# Designing a minibinder for a Limimaricola polyketide cyclase / dehydrase and lipid transport protein

Target sequence, possibly a single domain: MELTTRQPVAAPRDFVFAQASDFDAFERLALRRGIAVDTRGAGTARGWGAEVPIMGRTRRIEADLQRYDAPEGYEVLGRVSGVEVLVRVEVSAAAEGAALGLSVRLGAQGMTGKMALQPLALMRGSLESRMAAKLEGYAREIEARWARSRATA

Starting minibinder: KLIFELTEEELERFFDLLEKAERLDDEADFNNNPMFIFLSVFKFIAAVDQFVEEVKRERAERADDE

A model of the two together, with the target as the first chain:
Amino acid sequence: MELTTRQPVAAPRDFVFAQASDFDAFERLALRRGIAVDTRGAGTARGWGAEVPIMGRTRRIEADLQRYDAPEGYEVLGRVSGVEVLVRVEVSAAAEGAALGLSVRLGAQGMTGKMALQPLALMRGSLESRMAAKLEGYAREIEARWARSRATA
Amino acid sequence: KLIFELTEEELERFFDLLEKAERLDDEADFNNNPMFIFLSVFKFIAAVDQFVEEVKRERAERADDE
């Protein structure tokens, strides 16, 4: 099962990639918001673990940076129980700036993962719509950051 | 072929889970970094996994009672 979404961004490719790949900012913001994220490694050999409350239980999420190709994109491989999740961020040049793409590929790890993927497949359209809305909001935020950086340069 | 079939009641519970998860996401600010979008997807997957585990447990309990 694969979900994909894409947004134009009125900002240079290098700027968009720098924003989208700022893992240090992600880690700082998570800490400030009280999200229990621990980190492993450094630079482009990074991994994360997160403990998140889900309906009265604490669940563990693991993720590792697998590919990092500045300024083109990166991949993160996540694991949630029996579900393996490959997230790809892609940044391409476009006539009016850049295009920012996000894709999520879900794979099963044994029978436990296969059982979880069935109800997830029922929600594919909803999940993709939610991702698209969030990426659109982020794309507008990048554009605002770019405009502010020009005004203060 | 479906591996895990939901009853009508279980399917209704699943859609209720989705609605609650969507409300929680709407209360969070994810506009700062795509890694937060990623975290949101992982949280939803974890919620679905927990729902599946609950259904499995309930079905096992009914089988033992028979």

All structures here are computed, and every effect on binding is a prediction rather than a measurement.

## The first helix, the connecting loop and the second helix

Here is what glutamine in place of Asp25 does to the starting binder: it lowers predicted affinity. The aspartate, in the first helix, only grazes target Lys134, whereas glutamine hydrogen-bonds to it. Removing a negative charge near target Lys134 and Arg130 may cost more than that bond returns.

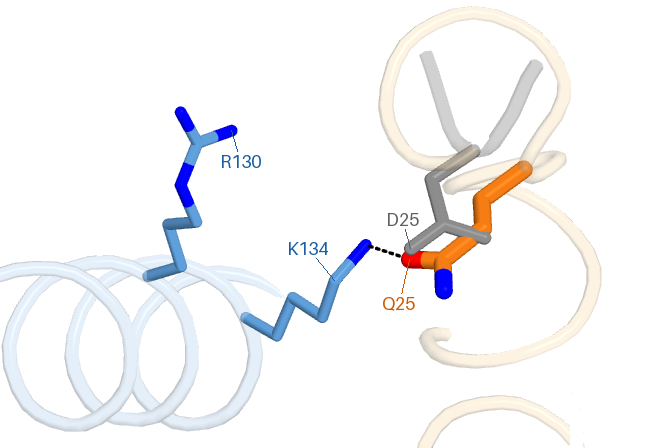
Glutamine in place of Asp25 beside target Arg130 and Lys134, with the old side chain gray, the new one orange and target residues blue. Throughout, dashed lines are the polar contacts of just the one model drawn; the discussion ignores those that don't recur across predictions.

The variant with isoleucine in place of Ala46 shows essentially unchanged binding in the model. Both residues rest against target Ile54 and Arg59 from the second helix. Isoleucine also reaches target Val80 but loses the backbone hydrogen bond to Arg59, perhaps an even trade. Alanine stays.

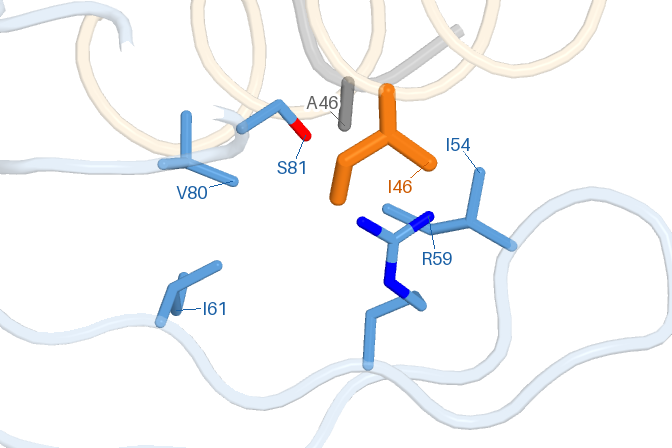
Isoleucine in place of Ala46, with target Ile54, Arg59, Ile61, Val80 and Ser81.

The variant with isoleucine in place of Asn33 shows much poorer predicted binding. This loop asparagine hydrogen-bonds to the backbone of target Asp22 and lies against target Phe26. Isoleucine's side chain cannot make that bond, but the variant cannot be placed reliably on the target, so the explanation is tentative.

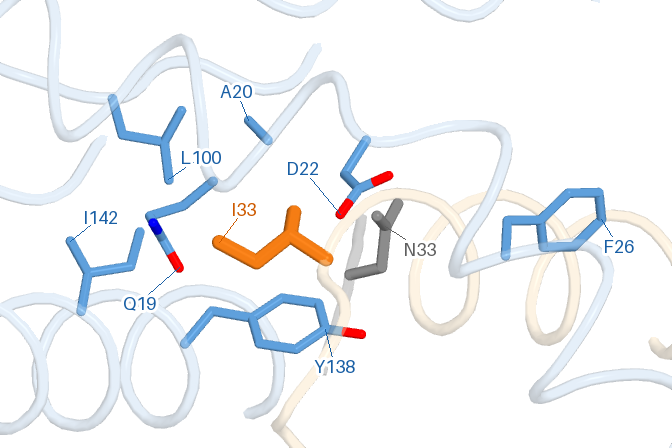
Isoleucine in place of Asn33, with nearby target residues including Asp22, Phe26 and Tyr138.

With valine in place of Ile45, predicted affinity is gained. Valine keeps this second-helix position's contacts with target Val80 and Val83 and adds Leu120, while binder Phe38 shifts from target Val76 toward Val89 and Leu102. The smaller side chain may let the helix settle more snugly. This variant becomes the running best.

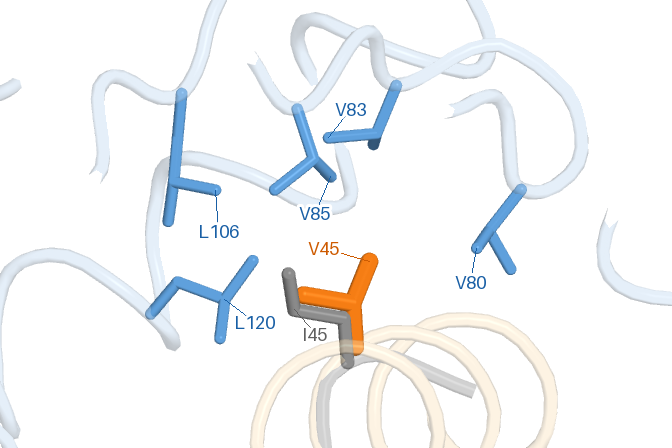
Valine in place of Ile45, with target Val80, Val83, Val85, Leu106 and Leu120.

Phenylalanine in place of Leu18 has a favorable predicted effect on binding. From the first helix, leucine reaches only target Met123, while the ring also meets Ser126, Leu127 and Arg130. Broader coverage of this target helix plausibly explains the gain, and Phe18 joins Val45 in the running best.

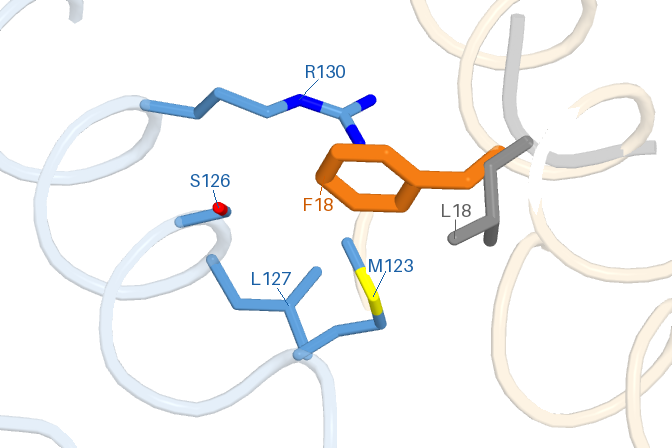
Phenylalanine in place of Leu18, with target Met123, Ser126, Leu127 and Arg130.

Computed against the running best, glycine in place of Asp29 is positive for binding. The loop gives up contact with target Leu29 and a salt bridge to target Arg33, and glycine merely brushes target Lys134. Meanwhile binder Glu22 gains hydrogen bonds to target Ser126 and Arg130, although binder Phe18 loses touch with those residues. A more flexible loop may let the first helix reposition. Gly29 is carried forward.

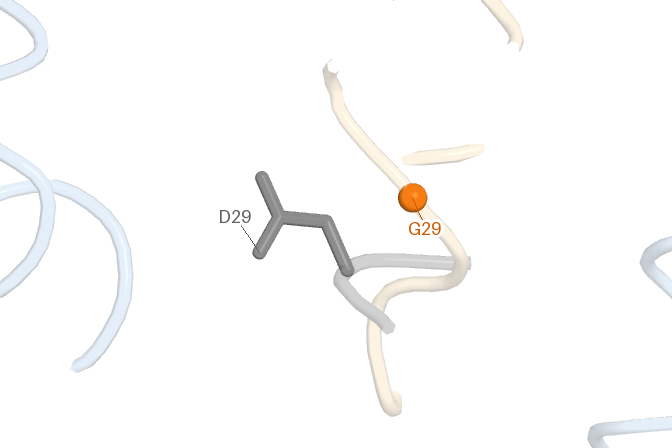
Glycine in place of Asp29, with the old binder overlaid on the new pose and no target residue near enough to draw.

## The helices and the N-terminal segment

Here is what glutamate in place of Phe15 does: it lowers predicted affinity. The ring in the first helix lies against target Met123, which glutamate scarcely reaches, and binder Phe14 also loses target Leu122. A charged group is probably a poor cover for this nonpolar patch.

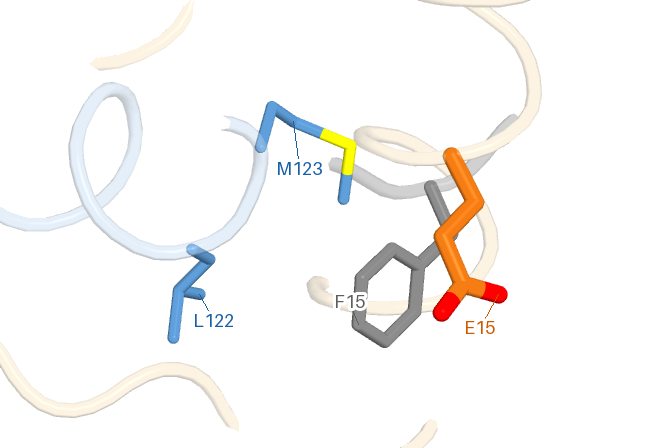
Glutamate in place of Phe15, with target Leu122 and Met123.

The variant with isoleucine in place of Leu17 shows greatly reduced binding in the model. Isoleucine actually makes firmer contact with target Met55 than leucine does, so the local packing does not explain the result. Binder Glu22 loses its hydrogen bonds to target Ser126 and Arg130, which may mean that branching nearer the backbone disturbs the first helix.

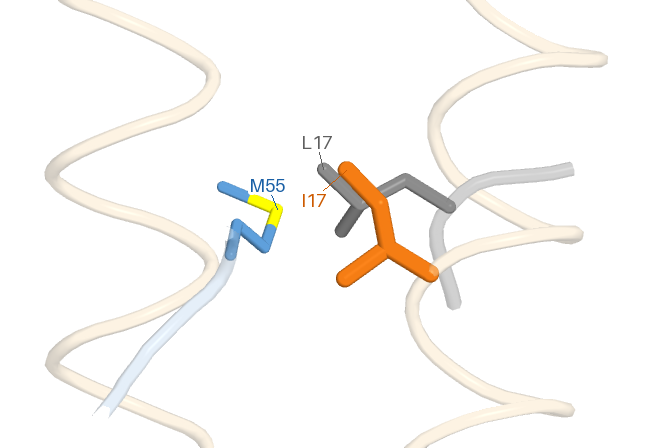
Isoleucine in place of Leu17, with target Met55.

The variant with alanine in place of Gln50 shows much poorer predicted binding. From the second helix, glutamine hydrogen-bonds to target Arg59 and the backbone of Ile54 and Met55, and leans on Ile54 and Arg57. Alanine only touches Met55. The loss likely reflects the missing amide, which can both donate and accept hydrogen bonds.

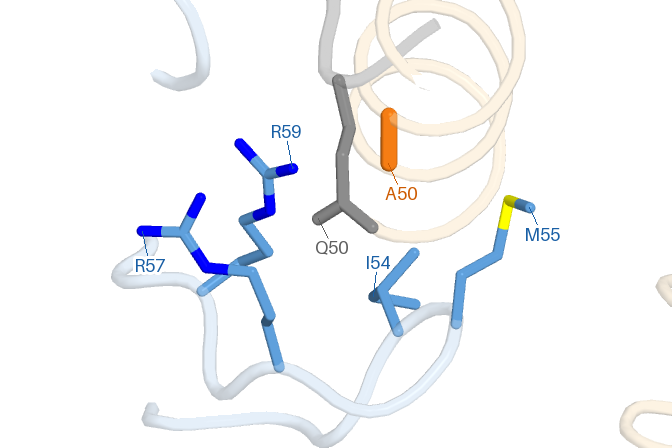
Alanine in place of Gln50, with target Ile54, Met55, Arg57 and Arg59.

With histidine in place of Ile3, a great deal of predicted affinity is lost. In the N-terminal segment, isoleucine packs against target Met111 and Lys114 and makes a backbone hydrogen bond to Gln118. Histidine only skims target Met115, and binder Leu2 and Phe4 lose their links to Gln118. The more polar ring seems unable to hold the segment in place.

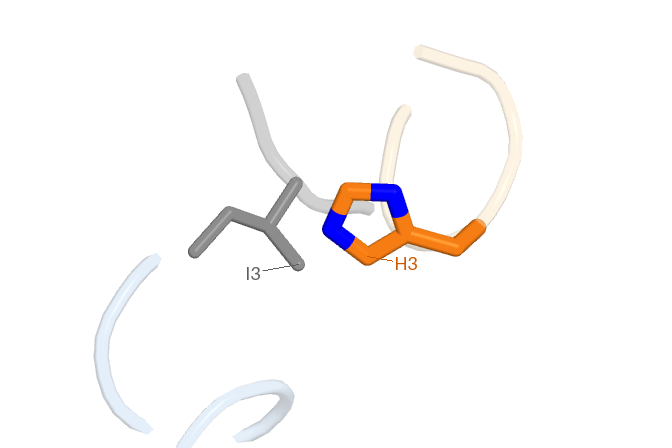
Histidine in place of Ile3, with the old binder overlaid on the new pose and no target residue near enough to draw.

Alanine in place of Leu2 has a strongly unfavorable predicted effect. Leucine rests on target Gln118, whereas alanine finds no lasting contact, and the backbone hydrogen bonds from binder Ile3 and Phe4 to Gln118 disappear. The larger side chain probably steadies its neighbors.

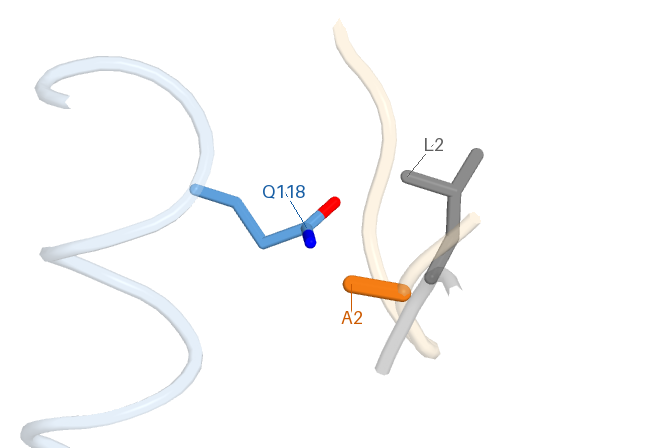
Alanine in place of Leu2, with target Gln118.

## Along the second helix, and the N-terminal segment

Computed against the running best, glutamate in place of Pro34 is strongly negative for binding. Proline opens the second helix against target Ala20 and Tyr138. Glutamate keeps those contacts and adds hydrogen bonds to target Tyr74 and Tyr138. These may not repay the cost of losing proline's rigidity and placing a charge in largely nonpolar surroundings.

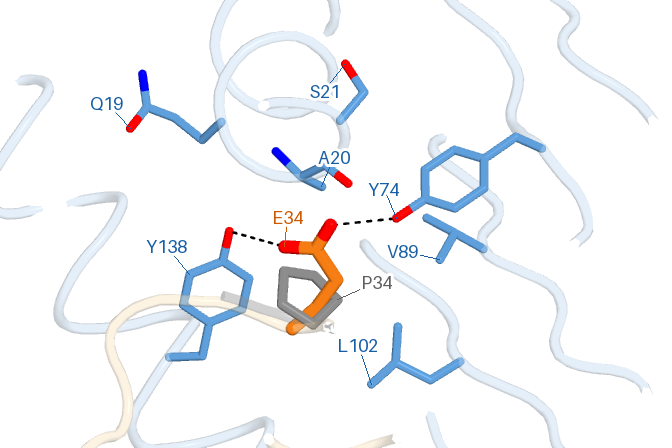
Glutamate in place of Pro34, with nearby target residues including Ala20, Tyr74 and Tyr138.

Here is what leucine in place of Phe38 does: it sharply lowers predicted affinity. The ring sits against target strand residues Val87, Val89 and Leu102. Leucine keeps Val87 and picks up Val76 but loses the others, suggesting that this site needs a larger, flatter nonpolar group.

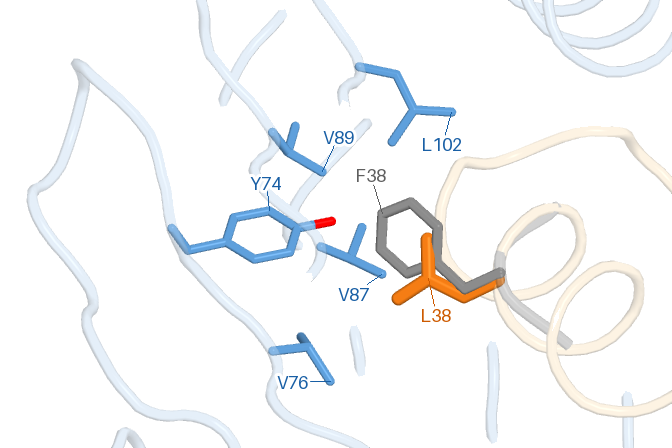
Leucine in place of Phe38, with target Tyr74, Val76, Val87, Val89 and Leu102.

The variant with tryptophan in place of Glu53 shows greatly reduced binding in the model. Glutamate, farther along the second helix, forms a salt bridge with target Arg57, which tryptophan hardly contacts. Binder Phe14 and Phe18 also change partners, so the cost may extend beyond the lost charge pair.

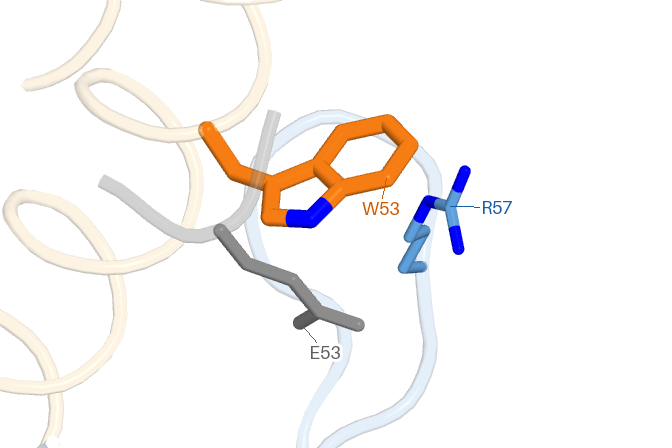
Tryptophan in place of Glu53, with target Arg57.

The variant with tyrosine in place of Ile3 shows poorer predicted binding, though the drop is smaller than with histidine. Tyrosine preserves the packing on target Met111 and Lys114 and the backbone hydrogen bond to Gln118. These contacts may explain why it fares better than histidine, but not why it trails isoleucine.

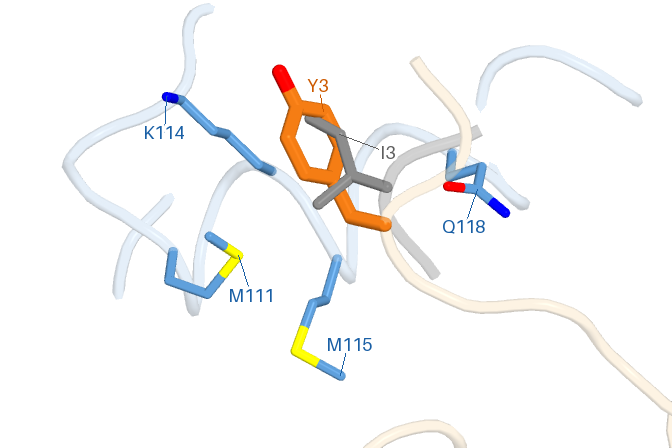
Tyrosine in place of Ile3, with target Met111, Lys114, Met115 and Gln118.

With isoleucine in place of Pro34, predicted affinity is lost, though less than with glutamate. Isoleucine retains target Ala20 and Tyr138 and adds Val89 and Leu100, but binder Leu2 and Ile3 lose their packing on the target. Both replacements add contacts yet fall short, which suggests that proline matters for shaping the start of the helix.

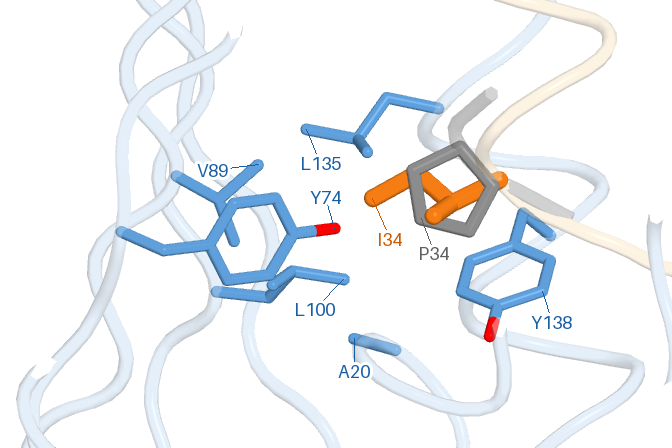
Isoleucine in place of Pro34, with nearby target residues including Ala20, Val89, Leu100 and Tyr138.

Aspartate in place of Val45 has a strongly unfavorable predicted effect. In the running best, valine nestles among target Val80, Val83, Leu106 and Leu120. Aspartate has only glancing contact with target Val80, Ser81 and Val83. A carboxylate is costly to strip of water, and this nonpolar site probably offers little in return.

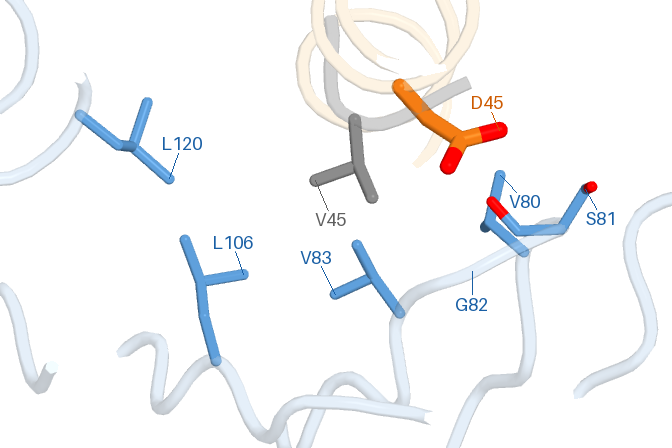
Aspartate in place of Val45, with nearby target residues including Val80, Ser81, Val83, Leu106 and Leu120.

## The resulting interface

The best design overall carries Phe18, Gly29 and Val45. It is predicted to bind far better than the starting binder, and its interface is modeled with confidence.

Final sequence: KLIFELTEEELERFFDLFEKAERLDDEAGFNNNPMFIFLSVFKFVAAVDQFVEEVKRERAERADDE

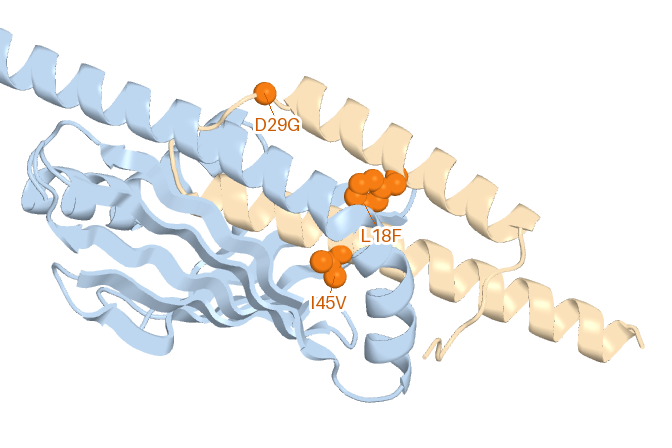
The final complex, with the target pale blue, the binder pale orange and the side chains that differ from the start as orange spheres.

The predictions favor closely fitted nonpolar side chains on the binder's second helix: proline at 34, phenylalanine at 38 against the target's strands, and valine at 45, where isoleucine does less well and aspartate much worse. On the first helix, they favor phenylalanine at 15 and 18 over target Met123, and leucine at 17. At the N-terminus, Leu2 and Ile3 appear to secure the backbone against target Gln118.

Among the binder's polar residues, the predictions favor Asp25 near target Arg130 and Lys134, Gln50 bonded to target Arg59 and the nearby backbone, Glu53 paired with target Arg57 and, more tentatively, Asn33 bonded to the backbone of target Asp22. Glycine is preferred at 29, even at the price of a salt bridge.

The changes to avoid, on these predictions, are putting charges on nonpolar patches, shrinking Leu2, Phe38 or Gln50, and replacing Ile3 with histidine or tyrosine. Extra contacts alone are a poor guide, since at positions 25, 34 and 46 they bring no predicted gain.